Mutational analysis of a minibinder against NADH-quinone oxidoreductase subunit C

A helical tryptophan, with acidic side chains nearby, marks the site on bacterial NADH-quinone oxidoreductase subunit C where a 67-residue minibinder is modelled. All structures and binding outcomes described here come from computation, not measurement.

Target sequence: MPNNEKNILENNPTLDAVKSKFGESLLKSEVFRNELTLYIKRESVAEIMAFLKNDSALAYDMLNDVTVVDGLIMEKNPRFQVVYHLRSTQYNRRLRVKAPVPENDCKIATVSHLWKLADWAEREAYEMYGVTFEGHSDLRRLLTPASFTNFPLRKDYPLRGKGERDVILPEGS

Starting binder sequence: DEEEEFKRQLVRMLLNKFRAYVRKYGGNPELMRELVELYVRFLREFGFSEEEIREVLRRFREIVENQ

Structure prediction before any mutation:
Amino acid sequence: MPNNEKNILENNPTLDAVKSKFGESLLKSEVFRNELTLYIKRESVAEIMAFLKNDSALAYDMLNDVTVVDGLIMEKNPRFQVVYHLRSTQYNRRLRVKAPVPENDCKIATVSHLWKLADWAEREAYEMYGVTFEGHSDLRRLLTPASFTNFPLRKDYPLRGKGERDVILPEGS
Amino acid sequence: DEEEEFKRQLVRMLLNKFRAYVRKYGGNPELMRELVELYVRFLREFGFSEEEIREVLRRFREIVENQ
């Protein structure tokens, strides 16, 4: 392990707190692009993300992005990862949280009640990648206006069912 | 204030995503048009004025021209 990665992992308050409280849901921790990355079970996303935001020693008050990585080309199983980019402004810490999501059950709990930006980012991820964020019954507004509702949802199956790479770079890109 | 801070955060996130999408999908003008239209609808839903949306679109144009 490179010395820089050892420093980030040693005595890391975020890693230590998540291990202590949610160790059964922590699949893996690593450093990626000089940031701590936690892999967690998707079933624990709502609980862990609430903890990361609300615990006073962690205080991850900013969500910078939600995106999806499609591991089809790399033959990953589960195929998808939902990736959250967080920042604690109080402690000037960054964090990446990844939750693997299988293609045949492509859903994960919403975190839109924790960060207003998650509402927007989850809608984009749904529109672009087909990941469903559960708990959006209050947010049926995520569906496009009635004129659009029958369009995107009807056509989502062929993109995923064929192992399509349209959300991954085409060959030669 | 809170609303202005939210708008700044959203625009920052959106521009970063748009850069990534131009790199991945810039050779597909139909997909890029659909993406831009989606982003404009979202900006309106989140309370951006038409002037603010035009400024975001100007930033999108800069990103495309710099690739």

In the starting design, binder helix 1 lays Phe6, Leu10 and Met13 across the surface around target Leu117 and Trp120, and places Lys17 between target Asp65 and Glu124. Helix 2 meets the target from Asp119 to Met128. Each mutant is made from, and compared with, the best design so far, called the current lead.

Mutant 1. If the binder takes on F6R+L10T, its engagement with the target will likely be severely impaired. Binder Phe6 rests against target Lys116 and Leu117, whereas Arg6 finds no stable partner. Binder Leu10 covers target Leu117 and Trp120, but the smaller Thr10 only grazes Leu117. Loss of nonpolar surface is a plausible cause, although the two mutations cannot be separated. Neither is kept.

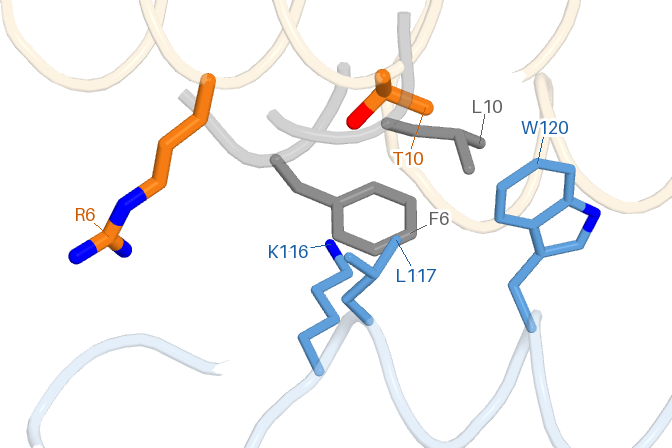
Close-up of F6R+L10T, with old side chains in gray, new ones in orange, and target Lys116, Leu117 and Trp120 in blue. In every panel, a dashed line is a polar contact in that particular model; the text goes by what most predictions agree on, which may be fewer bonds.

Mutant 2. Computed for L10P+K24E: much weaker binding to the target. Binder Pro10 still meets target Leu117 and Trp120, and position 24 has no lasting contact as either lysine or glutamate. The binder shifts, however, and its Phe6, Met13 and Lys17 each lose some packing. Proline lacks the backbone amide hydrogen that a helix uses, so it may distort helix 1. The mutant is discarded.

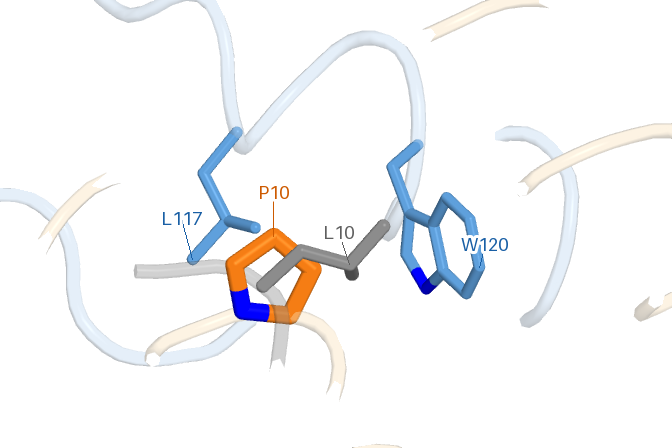
L10P beside target Leu117 and Trp120.

Mutant 3. K17T+F42S, within the binding region, is predicted to disfavor binding. Binder Lys17 forms salt bridges with target Asp65 and Glu124 and a hydrogen bond to the Val66 backbone; the short, neutral Thr17 scarcely reaches Glu124. Binder Ser42 retains target Trp120 but gives up the phenylalanine's contacts with Arg123 and Glu124. The pose moves, and either loss could contribute. The starting design remains the current lead.

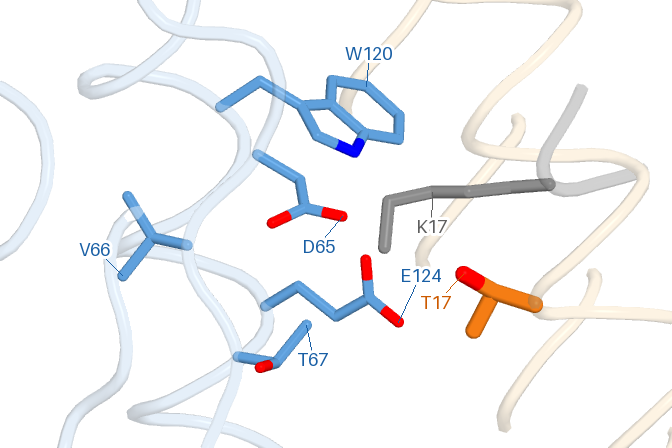
K17T with target Asp65, Val66, Trp120 and Glu124.

Mutant 4. In comparison to the current lead, the binder carrying R41Q+E45P shows a loss of predicted affinity. Binder Arg41 has only a glancing contact with target Phe148, which Gln41 lacks. Pro45 removes the salt bridge from binder Glu45 to target Arg123, and binder Leu38 also parts from target Glu127. The missing charge pair and a proline in helix 2 are both possible causes. Both mutations are dropped.

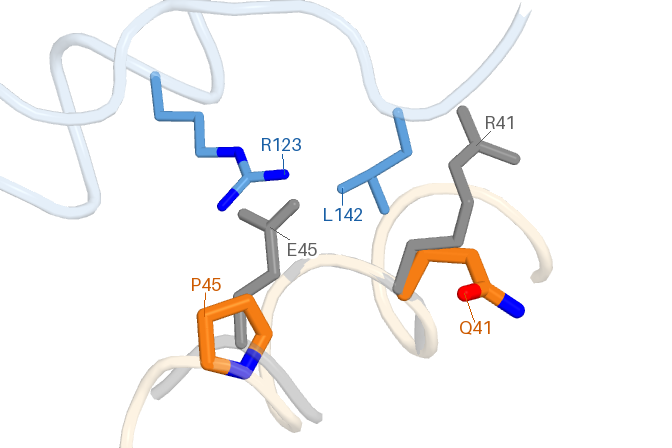
R41Q+E45P near target Arg123 and Leu142, with the old binder superimposed on the new pose.

Mutant 5. With F6V+E45K, the binder's engagement with the target will likely be impaired. Binder Val6 holds target Lys116 but no longer reaches Leu117. The charge reversal at binder position 45 replaces the salt bridge to target Arg123 with a contact to Leu142, and the pose changes. This fits a preference for an acid opposite the arginine, though the smaller Val6 may share the cost. The current lead stands.

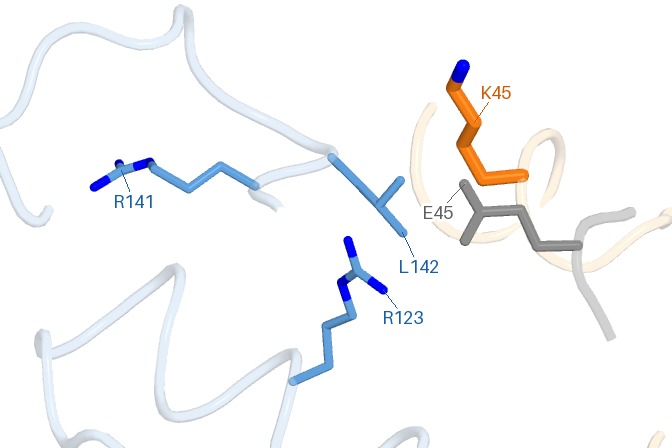
E45K with target Arg123, Arg141 and Leu142.

Mutant 6. The computed result for K17D+L38N is far weaker binding. The mutant cannot be placed reliably on the target, so its contacts are unknown. In the earlier pose, binder Asp17 would put a negative charge near target Asp65 and Glu124, probably turning attraction into repulsion. Binder Asn38 would also replace a leucine lying against target Glu127 with a polar amide. The pair is rejected.

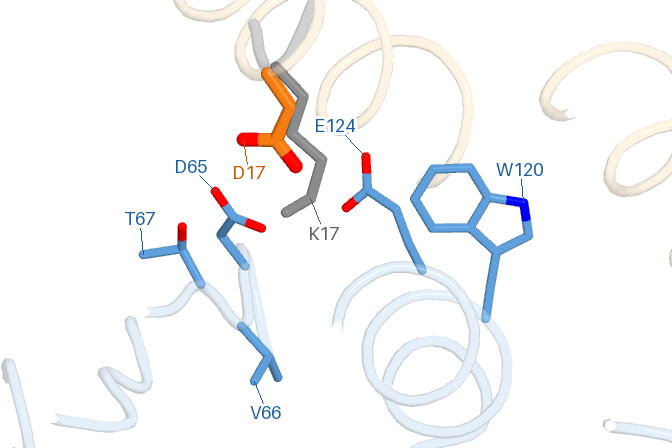
K17D overlaid on the earlier design's pose, with target Asp65, Val66, Trp120 and Glu124.

Mutant 7. M13H+Y21W at the interface is expected to disfavor binding. The flexible binder Met13 touches target Asn64, Asp65, Leu117, Trp120 and Ala121, of which His13 keeps only Leu117. Binder Trp21 reaches target Met128 and Leu153 but forfeits the tyrosine's hydrogen bond to Glu124. As the binder moves, its Phe6, Gln9 and Leu10 all leave target Leu117, suggesting that helix 1 sits less snugly. Neither mutation is retained.

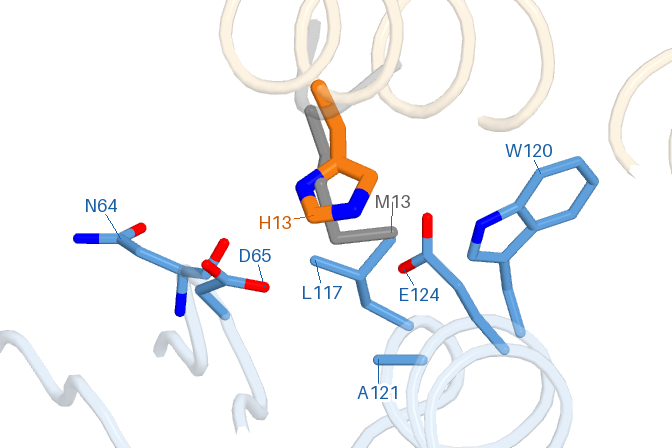
M13H among target Asn64, Asp65, Leu117, Trp120 and Ala121.

Mutant 8. Relative to the current lead, the binder carrying Y21R+E34L shows a gain in predicted affinity. Binder Arg21 replaces a hydrogen bond to target Glu124 with a salt bridge, hydrogen-bonds to Tyr129 and lies against Leu153. Where binder Glu34 has no steady partner, Leu34 meets target Leu143 and Pro152, and in the adjusted pose binder Leu38 adds target Leu142 and Leu143. Charge pairing and wider coverage of these nonpolar loop residues may both help. This mutant becomes the current lead.

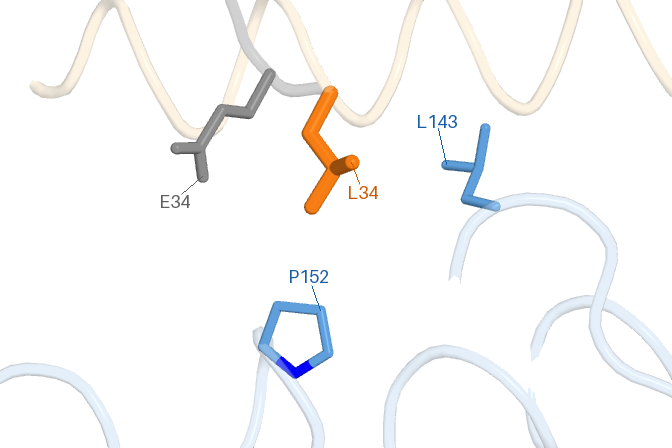
E34L with target Leu143 and Pro152.

Mutant 9. If the binder takes on F6L+N28S, its engagement will likely be preserved. Binder Leu6 contacts target Lys116 and Leu117 just as phenylalanine does, suggesting that an aromatic ring is not essential there. Ser28, in a binder loop, brushes target Leu159, whereas Asn28 has no persistent contact. With no clear advantage, the mutations are not carried forward.

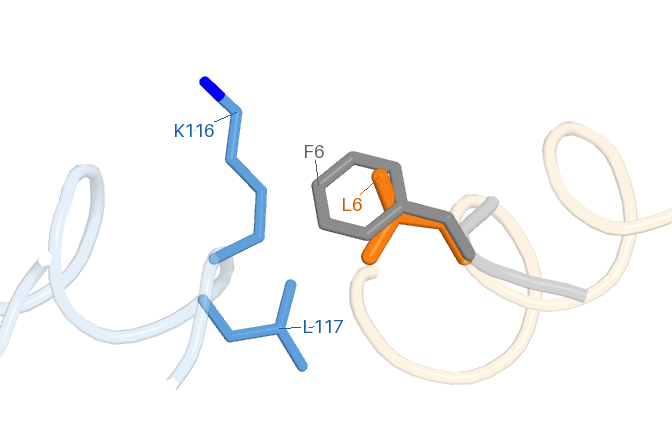
F6L next to target Lys116 and Leu117.

Mutant 10. Computed for R41Y+F46V: much tighter binding to the target. In the current lead, binder Arg41 hydrogen-bonds to the backbone of target Leu142 and touches Leu143. Tyr41 instead rests on Leu142 and hydrogen-bonds to target Arg140, while binder Val46 keeps the phenylalanine's contact with target Trp120. The binder resettles, bringing its Phe6 onto target Trp120 as its Leu14 and Lys17 leave that ring. A neutral aromatic may suit the neighborhood of Arg140 better than another positive charge, and the smaller valine may permit the shift, but neither is tested alone. Both join the current lead.

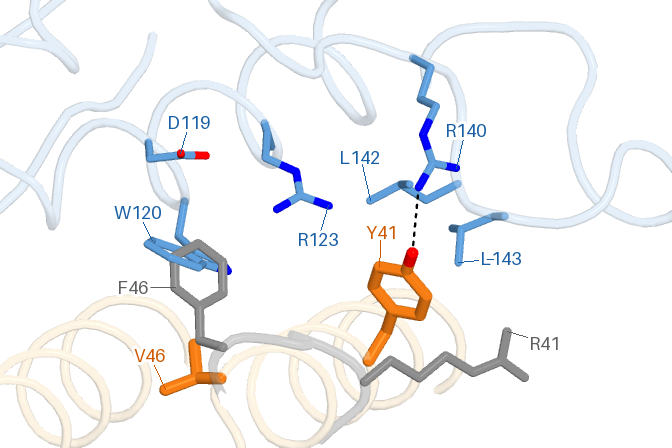
R41Y+F46V with target Trp120, Arg123, Arg140, Leu142 and Leu143.

Mutant 11. Y25F+N28S has a neutral predicted influence on binding. Binder Phe25 sits against target Leu153 as the tyrosine does, so the hydroxyl appears dispensable. Binder Asn28 now skims target Leu159 and Gly161, and Ser28 skims only Leu159, a small difference in an already marginal contact. The current lead is unchanged.

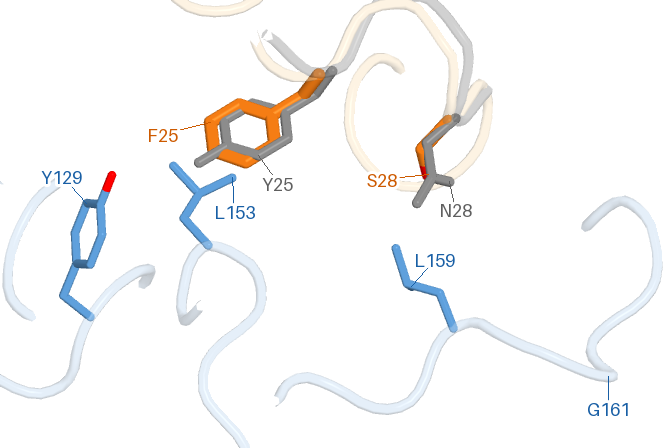
Y25F+N28S with target Tyr129, Leu153, Leu159 and Gly161.

Mutant 12. Compared with the current lead, the binder carrying F6L+R44K shows essentially no change in modelled affinity. Binder Leu6 keeps target Lys116 and Trp120 but loses Leu117, which binder Gln9 picks up. Position 44 of the binder stays positive and makes no sustained target contact with either side chain. Neither mutation is adopted.

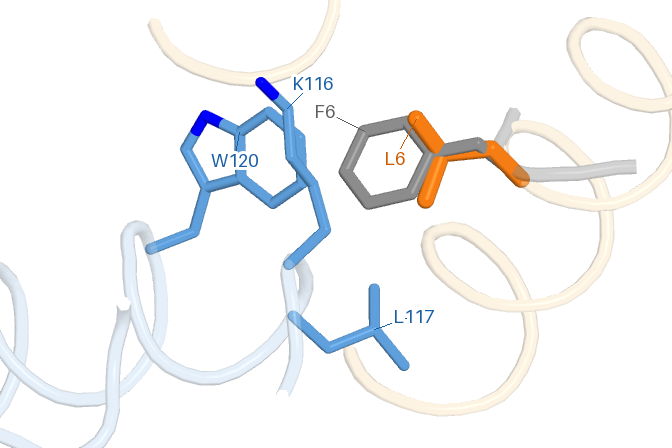
F6L with target Lys116, Leu117 and Trp120.

Mutant 13. With F6L+Y25F, engagement with the target will likely stay about the same. Here binder Leu6 maintains the contacts with target Lys116, Leu117 and Trp120, and binder Phe25 remains on target Leu153. Both mutations conserve a sizeable nonpolar side chain, which probably explains why they are tolerated. The current lead is retained.

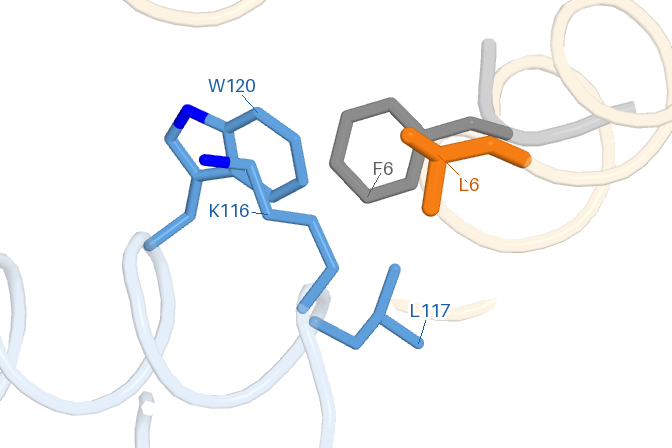
F6L shown against target Lys116, Leu117 and Trp120.

Mutant 14. The computed result for P29Y+M32D is practically unaltered binding. Binder Pro29 lies against target Arg165 and Ile168, and binder Met32 lightly touches Ile168; neither replacement holds a contact. Binder Glu37 meanwhile gains target Leu143. Either that gain compensates or this stretch of target loop contributes little. The mutations are set aside.

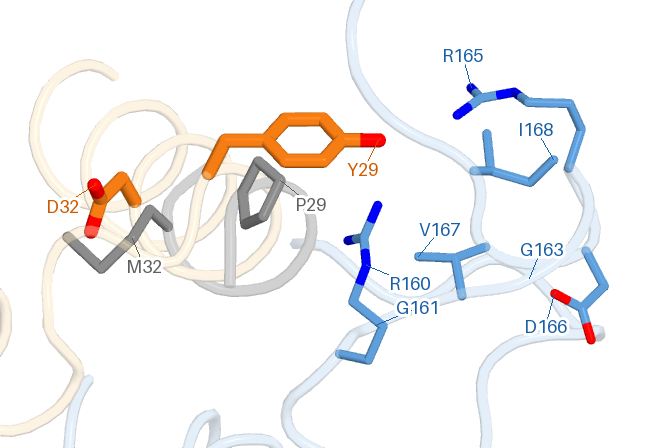
P29Y+M32D beside the target loop that includes Arg165, Asp166, Val167 and Ile168.

Mutant 15. Y25F+V36T within the binding region is predicted to be neutral for binding. Binder Phe25 again keeps target Leu153. Binder Val36 meets target Leu169 and Pro170, and the similarly sized but polar Thr36 releases both without evident cost, another sign that this end of the target is peripheral. The current lead stays.

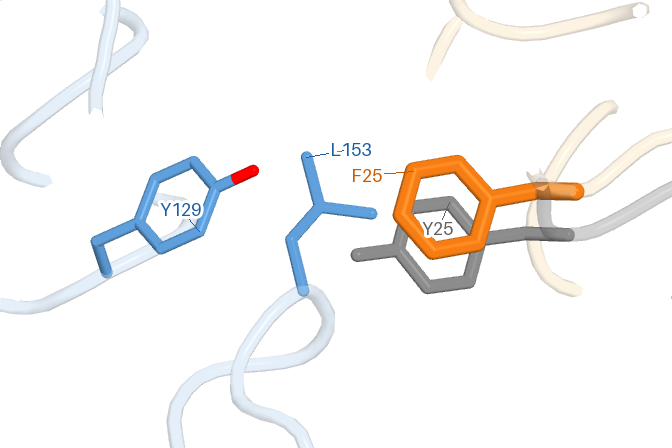
Y25F with target Tyr129 and Leu153.

Mutant 16. Against the current lead, the binder carrying Y25F+L35I shows no appreciable change in predicted affinity. The contact of binder position 25 with target Leu153 persists. Binder Leu35 rests on target Met128, whereas its isomer Ile35 only grazes Met128 and Leu153, so close packing here seems not to be critical. The pair is not taken up.

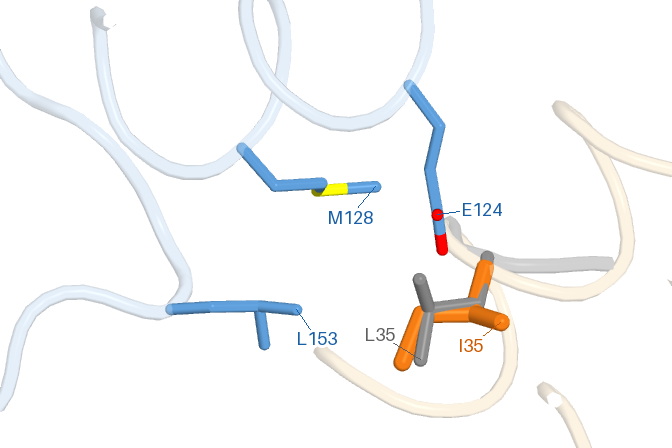
L35I with target Glu124, Met128 and Leu153.

The best design overall is mutant 10, which carries Y21R+E34L+R41Y+F46V. It is predicted to bind far better than the starting design, and its interface is modelled with confidence.

Final binder sequence: DEEEEFKRQLVRMLLNKFRARVRKYGGNPELMRLLVELYVYFLREVGFSEEEIREVLRRFREIVENQ

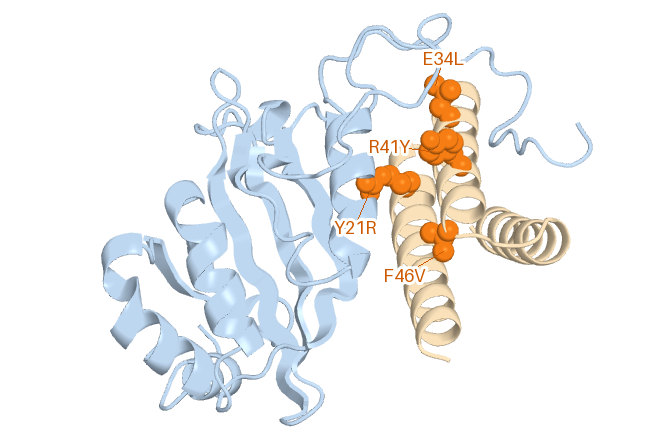
The whole final complex, with the target in pale blue, the binder in pale orange and side chains that differ from the start as orange spheres.

The predictions favor a binder that covers the nonpolar surface around target Leu117 and Trp120 and complements the neighboring charges, although paired mutations make each residue's role an inference. On binder helix 1, this means phenylalanine or leucine at position 6, leucine at 10 and methionine at 13. Long, positive side chains follow, with binder Lys17 bridging target Asp65 and Glu124 and binder Arg21 also pairing with Glu124.

On helix 2, the predictions favor binder Leu34 and Leu38 against the target Leu142 and Leu143 patch, tyrosine at 41 toward target Arg140, phenylalanine at 42 and valine at 46 on target Trp120, and glutamate at 45 opposite target Arg123. Binder positions 25, 28, 29, 32, 35, 36 and 44 tolerate the replacements tried. The changes to avoid, on this computed evidence, are proline at 10 or 45, charge reversal at 17 or 45, a short neutral residue at 17, and polar side chains in place of the main nonpolar contacts.